User: An arginine stands on a helix beside a patch of nonpolar and aromatic side chains in my target, trafficking protein particle complex subunit 2 from leotiomyceta. I have a 72-residue minibinder designed against that site.

The target sequence is: MSYYFVIISPTDTPLFELTFGTSKAGGDGIARFRNGETSRYMNQFIVHAALDVVEEVQWLTPNMWLKVIDSYAPTSSHVSCFIAGSNHRFMLLHQPTPMPTSSAGSRASTISSNSIPHNPTSPQTEDAIRQFMTEVFELWVKASMNPFYRLNSQVVSPVFRQRVTAAGRKWL

The starting binder is: GLSADEVIERMREIFEILRDNPDLSEEEKEALYQELFGLDQYAIENPGFSDDEKRRINDVLEENGYPPIPLN

Modelled complex:
């Protein structure tokens, strides 16, 4: 699976962005998106469009975990959201990693790329994403209380980035 | 504020504590990781740190398996 994770401030400014992949559903664990090198701009567009949906649905529940709130069919992308009481939005775009193109002579590739179809709304997938979001939310709460961190400034720390990546590899 | 030497010295101390004490409680480890986060953010946001000073900080990070902070 390929993931694009972003923490968005109450003023809709991205504070932290991370692209990562996992091998739990097969593959090499390297993030690859359908649109290749333009994927960052496309993924940013998909997530920011999803914020309009978050604004509509967040008032329908007291829960911070909103689950999958939007999708983008052209790239088979789904967007899950966890929203803090401070209105910081934790957004995860999740997409099946593109399979190698099959050719007439690549039967061995077909066997080696035999992945089970991903269900982005299955209870197992939702619970894994919820656990990831909860762990990252706790990391961010602690980071936000740090005296060297100015609230709503960008989080560029390699230490924070590595810890979010580790949480993704652990749960997703 | 902190000098680059003070940031480097403290980062090395924290990494040494983590390496030499694998039986630390989760709360103790968390406090050390949050201090490392603070040192990272301070070095990134401090306009007084030269590229050479940031490269010295990056040597410590890379020795311990972390990606570098961006240069100016």
């Amino acid at each position: 699976m390929s993931y694009y994770f972003v923490i968005i401030s109450p003023t809709d400014t991205p504070l932290f962005e991370l692209t990562f992949g996992t091998s739990k559903a097969g593959g090499d664990g390297i993030a690859r998106f359908r649109n290749g090198e333009t994927s960052r701009y496309m993924n940013q567009f998909i997530v920011h469009a999803a914020l309009d949906v978050v604004e509509e649905v967040q008032w329908l529940t007291p829960n911070m975990w909103l689950k999958v709130i939007d999708s983008y069919a052209p790239t088979s992308s789904h967007v899950s959201c966890f929203i803090a009481g401070s209105n910081h939005r934790f957004m995860l775009l999740h997409q099946p990693t593109p399979m190698p193109t099959s050719s007439a002579g690549s039967r061995a590739s077909t066997i080696s790329s035999n992945s089970i179809p991903h269900n982005p709304t299955s209870p197992q997938t939702e619970d894994a994403i919820r656990q990831f979001m909860t762990e990252v939310f706790e990391l961010w709460v602690k980071a936000s209380m740090n005296p060297f961190y100015r609230l709503n400034s960008q989080v560029v720390s390699p230490v924070f980035r590595q810890r979010v990546t580790a949480a993704g590899r652990k749960w997703l | 504020g902190l000098s680059a030497d003070e940031v480097i010295e403290r980062m090395r101390e924290i990494f040494e504590i983590l390496r030499d004490n694998p039986d630390l409680s989760e709360e103790e480890k968390e406090a050390l990781y949050q201090e490392l986060f603070g040192l990272d953010q301070y070095a990134i946001e401090n306009p007084g740190f030269s590229d050479d000073e940031k490269r010295r900080i990056n040597d410590v990070l890379e020795e311990n398996g972390y990606p570098p902070i961006p240069l100016n």

How do the two meet?

Reply: Every structure and change in binding here is computed by a model that rates predicted interfaces, and none is measured. The binder mainly uses its second helix. Its Glu30 pairs with that arginine, the target's Arg163, while its Phe37 rests among the target's Ala143, Asn146, Tyr149, Ser157 and Phe160. Its Asp40 and Gln41 hydrogen-bond to the target's Val156 to Val159 stretch. Each step mutates the binder and is compared with the incumbent, the best design so far.

User: What does Q34D do?

Reply: It ranks higher and becomes the incumbent. Gln34, on the second helix, lies against the target's Lys142 and hydrogen-bonds with Ala143 and Asn146. Aspartate instead forms salt bridges with Lys142 and Arg163, though the binder's Glu30 stops packing against Lys142. A negative charge probably suits a spot within reach of two positive side chains.

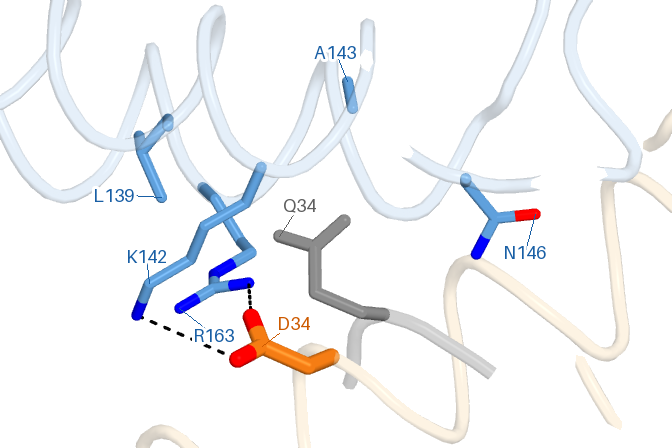
Q34D beside the target's Lys142, Ala143, Asn146 and Arg163, with the old side chain gray, the new one orange and target residues blue. Here and below, any dashes link polar atoms that lie close in one sampled model; only those that persist from model to model count as bonds in the text.

User: What about F37R/E45L?

Reply: That is a large predicted loss, and the model cannot place the binder reliably. The pair removes Phe37's ring from the middle of the interface and the charge that lets Glu45 pair with the target's Arg150. Either could matter, and this step cannot separate them.

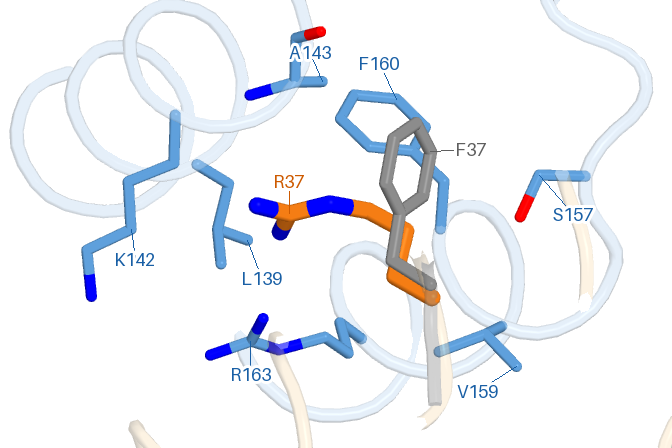
F37R overlaid on the earlier pose, near the target's Ala143, Val159, Phe160 and Arg163.

User: And E30D/P67N?

Reply: This variant is superior by the score, so both mutations carry forward. In the preceding design Glu30 pairs with the target's Lys142, whereas the shorter Asp30 pairs with Arg163. In the binder's closing loop, Pro67 sits against the target's Pro158, while asparagine only grazes Pro158 and Arg161. The redirected salt bridge is a plausible source of the gain, but the two mutations arrive together.

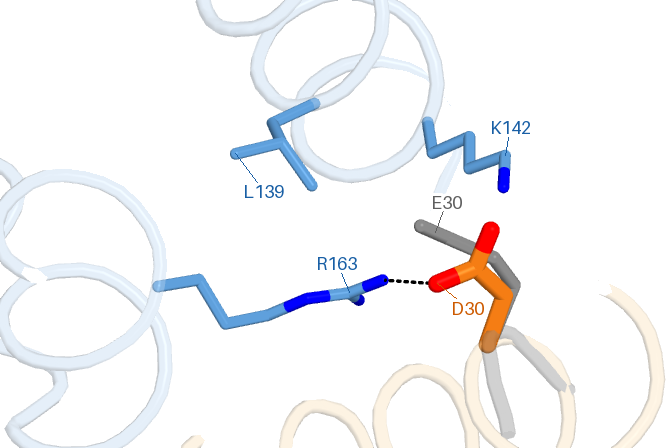
E30D with the target's Leu139, Lys142 and Arg163.

User: How does A4P/D5S fare?

Reply: It ranks about level, and the incumbent stays. Both positions lie in the first helix and make no lasting contact with the target before or after. The binder's Asp40 loses its packing against the target's Pro158, at no evident cost.

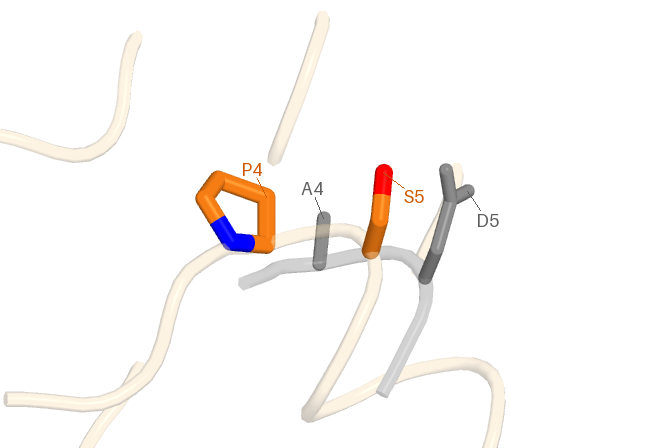
A4P/D5S, with no target residue near enough to draw.

User: What happens with I44L?

Reply: It ranks far lower and is dropped. Ile44, on the second helix, lies against the target's Val156 and Ser157. With leucine, the binder adopts a different pose and this position has no stable contact. The two side chains are similarly hydrophobic, so leucine's shape may be the difficulty, although the contacts do not establish why the binder moves.

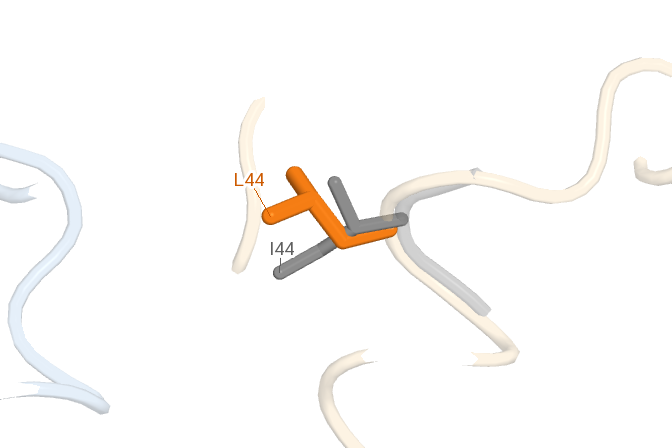
I44L with the previous binder overlaid on the new pose and no target residue near enough to draw.

User: What comes of Q41S/L61V?

Reply: The pair is far inferior by the score, with no dependable pose. Gln41 rests against the target's Phe148 and Tyr149, and serine may be too short to do the same. Leu61, in the third helix, only brushes the target's Pro158, but valine could disturb the binder's own packing. Neither can be blamed individually.

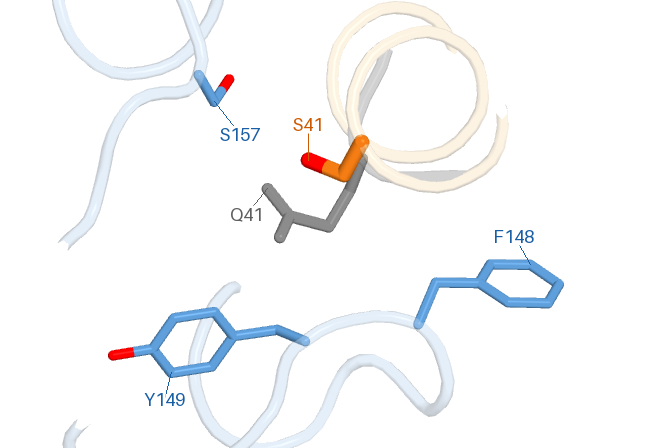
Q41S overlaid on the earlier pose, beside the target's Phe148, Tyr149 and Ser157.

User: What if D30E is applied?

Reply: A large predicted loss follows. The incumbent's Asp30 pairs with the target's Arg163, while the glutamate variant has no convincing placement. The charge is unchanged, which points to side-chain length and suggests that aspartate contributes to the E30D/P67N gain. Glutamate does give a pose in the earlier designs with Pro67, so the size of this penalty seems to depend on the rest of the binder.

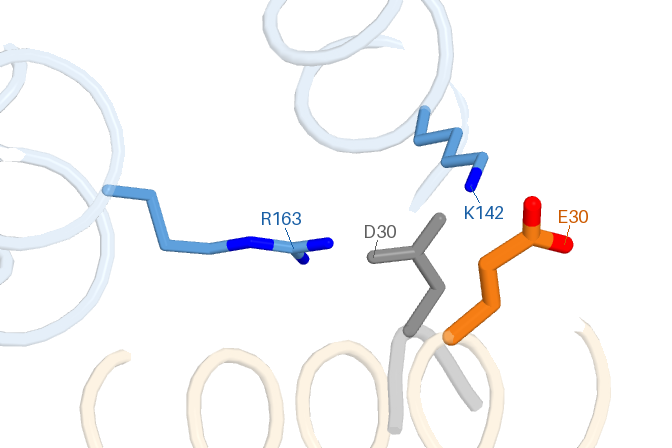
D30E overlaid on the earlier pose, with the target's Lys142 and Arg163.

User: How about Q41H/L61A?

Reply: It ranks much lower. Histidine keeps the contact with the target's Tyr149, leaves Phe148, lies along Val155 to Ser157 and hydrogen-bonds to the Ser157 backbone. Ala61 loses leucine's light touch on Pro158. Elsewhere, the binder's Tyr33 and Phe37 gain packing, but its Asp40 loses both its packing on Val159 and its hydrogen bond to that backbone. The new contacts may not make up for that anchor, and either mutation could be responsible.

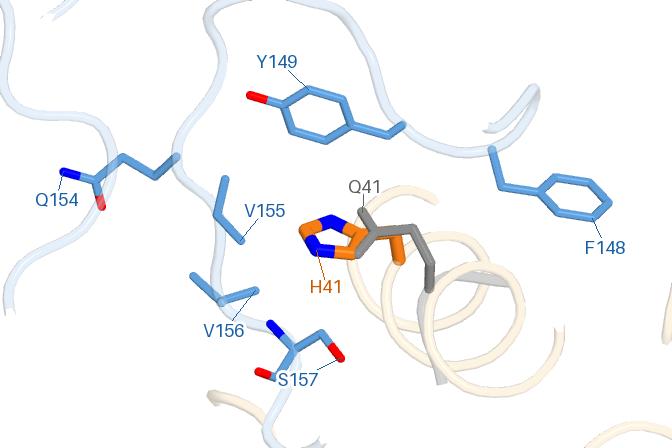
Q41H among the target's Phe148, Tyr149, Val155, Val156 and Ser157.

User: What does Y33W change?

Reply: The score is essentially unmoved, so tyrosine stays. Both rings pack against the target's Arg163 from the second helix. An aromatic face is a natural partner for arginine, and the larger one appears to add nothing.

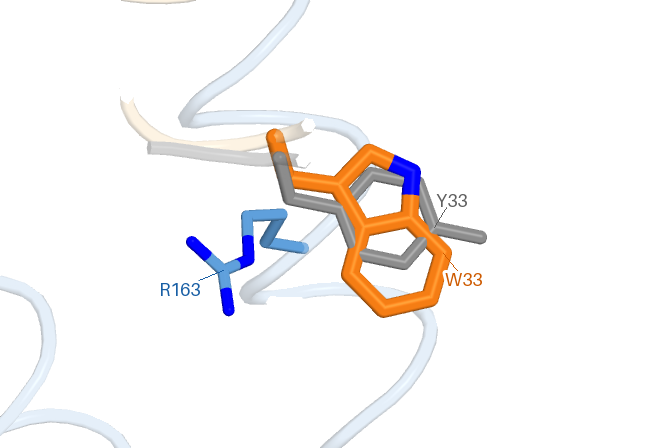
Y33W next to the target's Arg163.

User: And Q41I?

Reply: It is far inferior by the score and yields no trustworthy pose. This mutation comes alone, so position 41 itself is sensitive. Glutamine lies against the target's Phe148 and Tyr149, and in the starting design it also hydrogen-bonds to the nearby loop backbone. Isoleucine's side chain cannot form such bonds, and its branching may crowd the site.

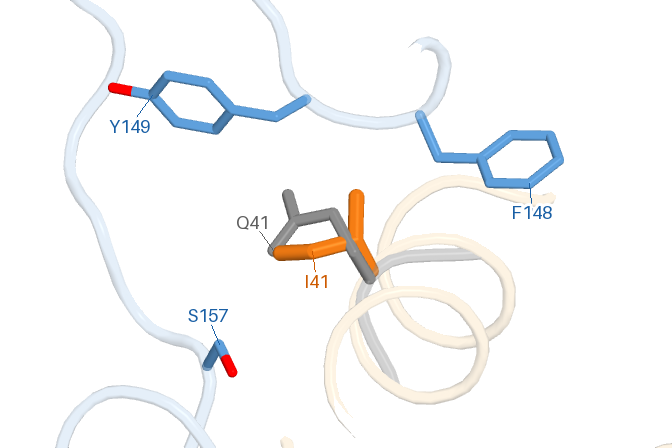
Q41I overlaid on the earlier pose, near the target's Phe148, Tyr149 and Ser157.

User: Where does A4P/R10K/I44S/E45K land?

Reply: It is a predicted gain, and all four mutations enter the incumbent. Positions 4 and 10, in the first helix, stay clear of the target. Ser44 keeps isoleucine's contact with the target's Val156 but not with Ser157. Lys45 gives up glutamate's salt bridge to Arg150 and also lies against Val156.

The binder's Gln41 leaves the target's Phe148 and gains hydrogen bonds to the backbone of Gln154 and Val156, while the binder's Leu2 now meets Phe148. A smaller residue at 44 might let the helix settle against this loop, but no single mutation can take the credit.

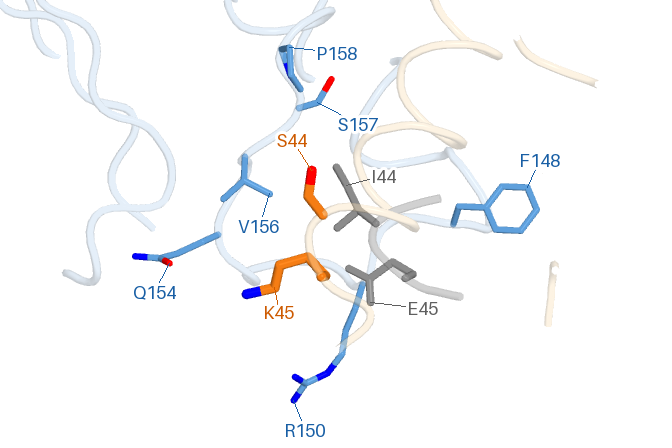
I44S/E45K with the target's Arg150, Gln154, Val156 and Ser157.

User: What does F37R do by itself?

Reply: It ranks far lower, and no reliable pose emerges. Phe37 packs against the target's Ala143, Asn146, Tyr149, Ser157 and Phe160. Arginine would bring a positive charge into that largely nonpolar patch, close to Lys142 and Arg163. This probably also accounts for much of the loss with F37R/E45L.

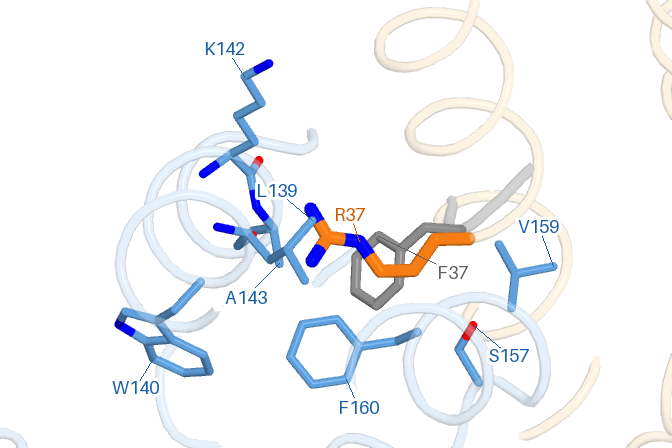
F37R overlaid on the earlier pose, near the target's Lys142, Ala143, Ser157 and Phe160.

User: What about Y66Q?

Reply: It is roughly a tie, and the incumbent remains. Tyr66, in the closing loop, covers the target's Pro158, Val159 and Gln162, whereas glutamine just skims Val159. That packing looks substantial but appears dispensable here.

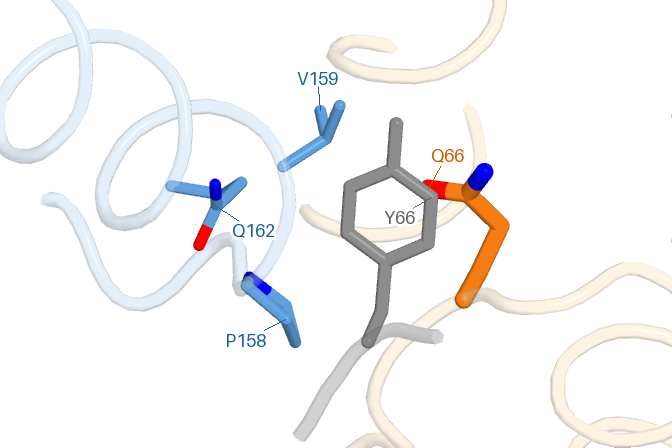
Y66Q beside the target's Pro158, Val159 and Gln162.

User: How does D30Q/N67F compare?

Reply: The model gives a large predicted loss and cannot settle on a placement. Glutamine lacks the charge that pairs Asp30 with the target's Arg163, and it is as long as glutamate. Phenylalanine adds bulk where Asn67 only lightly meets the target's Pro158. The result fits a preference for aspartate at 30, but either mutation may contribute.

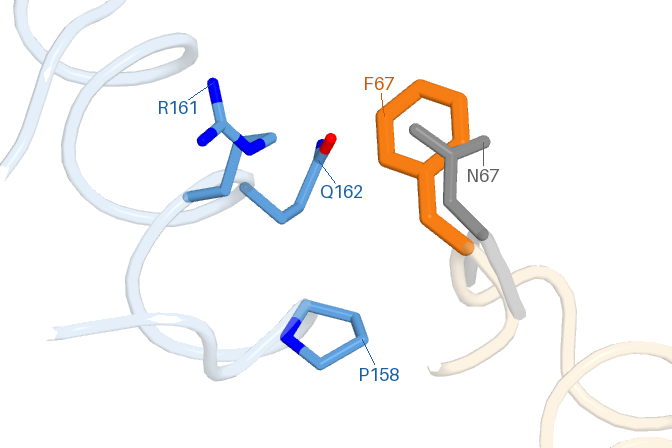
N67F overlaid on the earlier pose, near the target's Pro158, Arg161 and Gln162.

User: And D30H/Q41N/K45E/Y66Q?

Reply: This combination is far inferior by the score, with its pose left uncertain. His30 removes the acidic partner of the target's Arg163. Asn41 keeps an amide but may fall short of the Gln154, Val156 and Ser157 backbone that glutamine reaches. Glu45 reverses the charge of the lysine resting on Val156. Since Y66Q alone changes little and earlier incumbents carry Glu45, positions 30 and 41 are the likelier causes, though neither is isolated here.

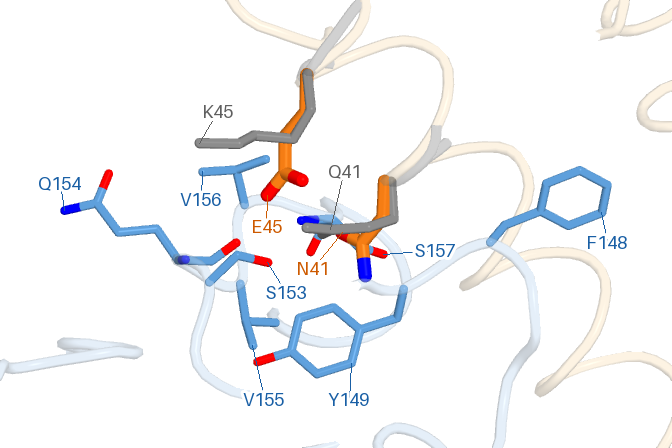
Q41N/K45E overlaid on the earlier pose, along the target's Tyr149, Gln154, Val156 and Ser157.

User: Which design is best overall?

Reply: The incumbent carrying A4P/R10K/E30D/Q34D/I44S/E45K/P67N. It ranks far higher than the start, and the model is confident in its predicted interface.

Its sequence is: GLSPDEVIEKMREIFEILRDNPDLSEEEKDALYDELFGLDQYASKNPGFSDDEKRRINDVLEENGYNPIPLN

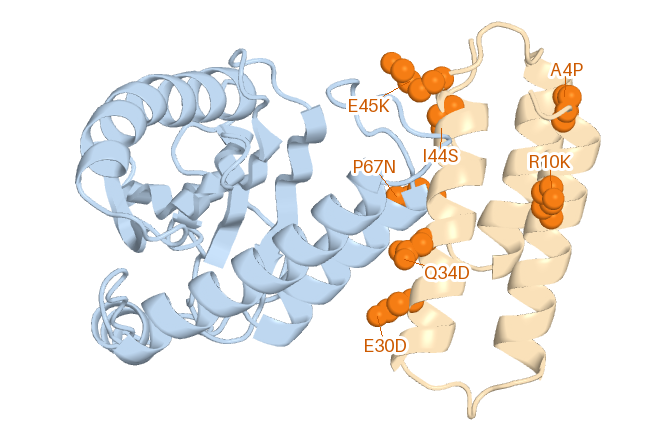
The whole final complex, with the target pale blue, the binder pale orange and the side chains that differ from the start as orange spheres.

User: So what does this target want from a binder?

Reply: The predictions favor a helix that presents short acidic side chains at 30 and 34 to the target's Arg163 and Lys142, phenylalanine at 37 to the patch around Ala143 and Phe160, and glutamine at 41 to the loop backbone from Gln154 to Ser157. The binder's Asp40 hydrogen-bonds to Ser157 and the Val159 backbone and looks worth keeping, although no step mutates it. Serine at 44 and lysine at 45 sit against the target's Val156, with support only as part of a group.

There is some latitude at 33, where tyrosine and tryptophan rank alike, at 66, and at 4 and 5. The predictions argue against arginine at 37, leucine at 44, isoleucine at 41 and lengthening Asp30 to glutamate. Every other replacement tried for Asp30 or Gln41 also ranks far lower, though always alongside other mutations.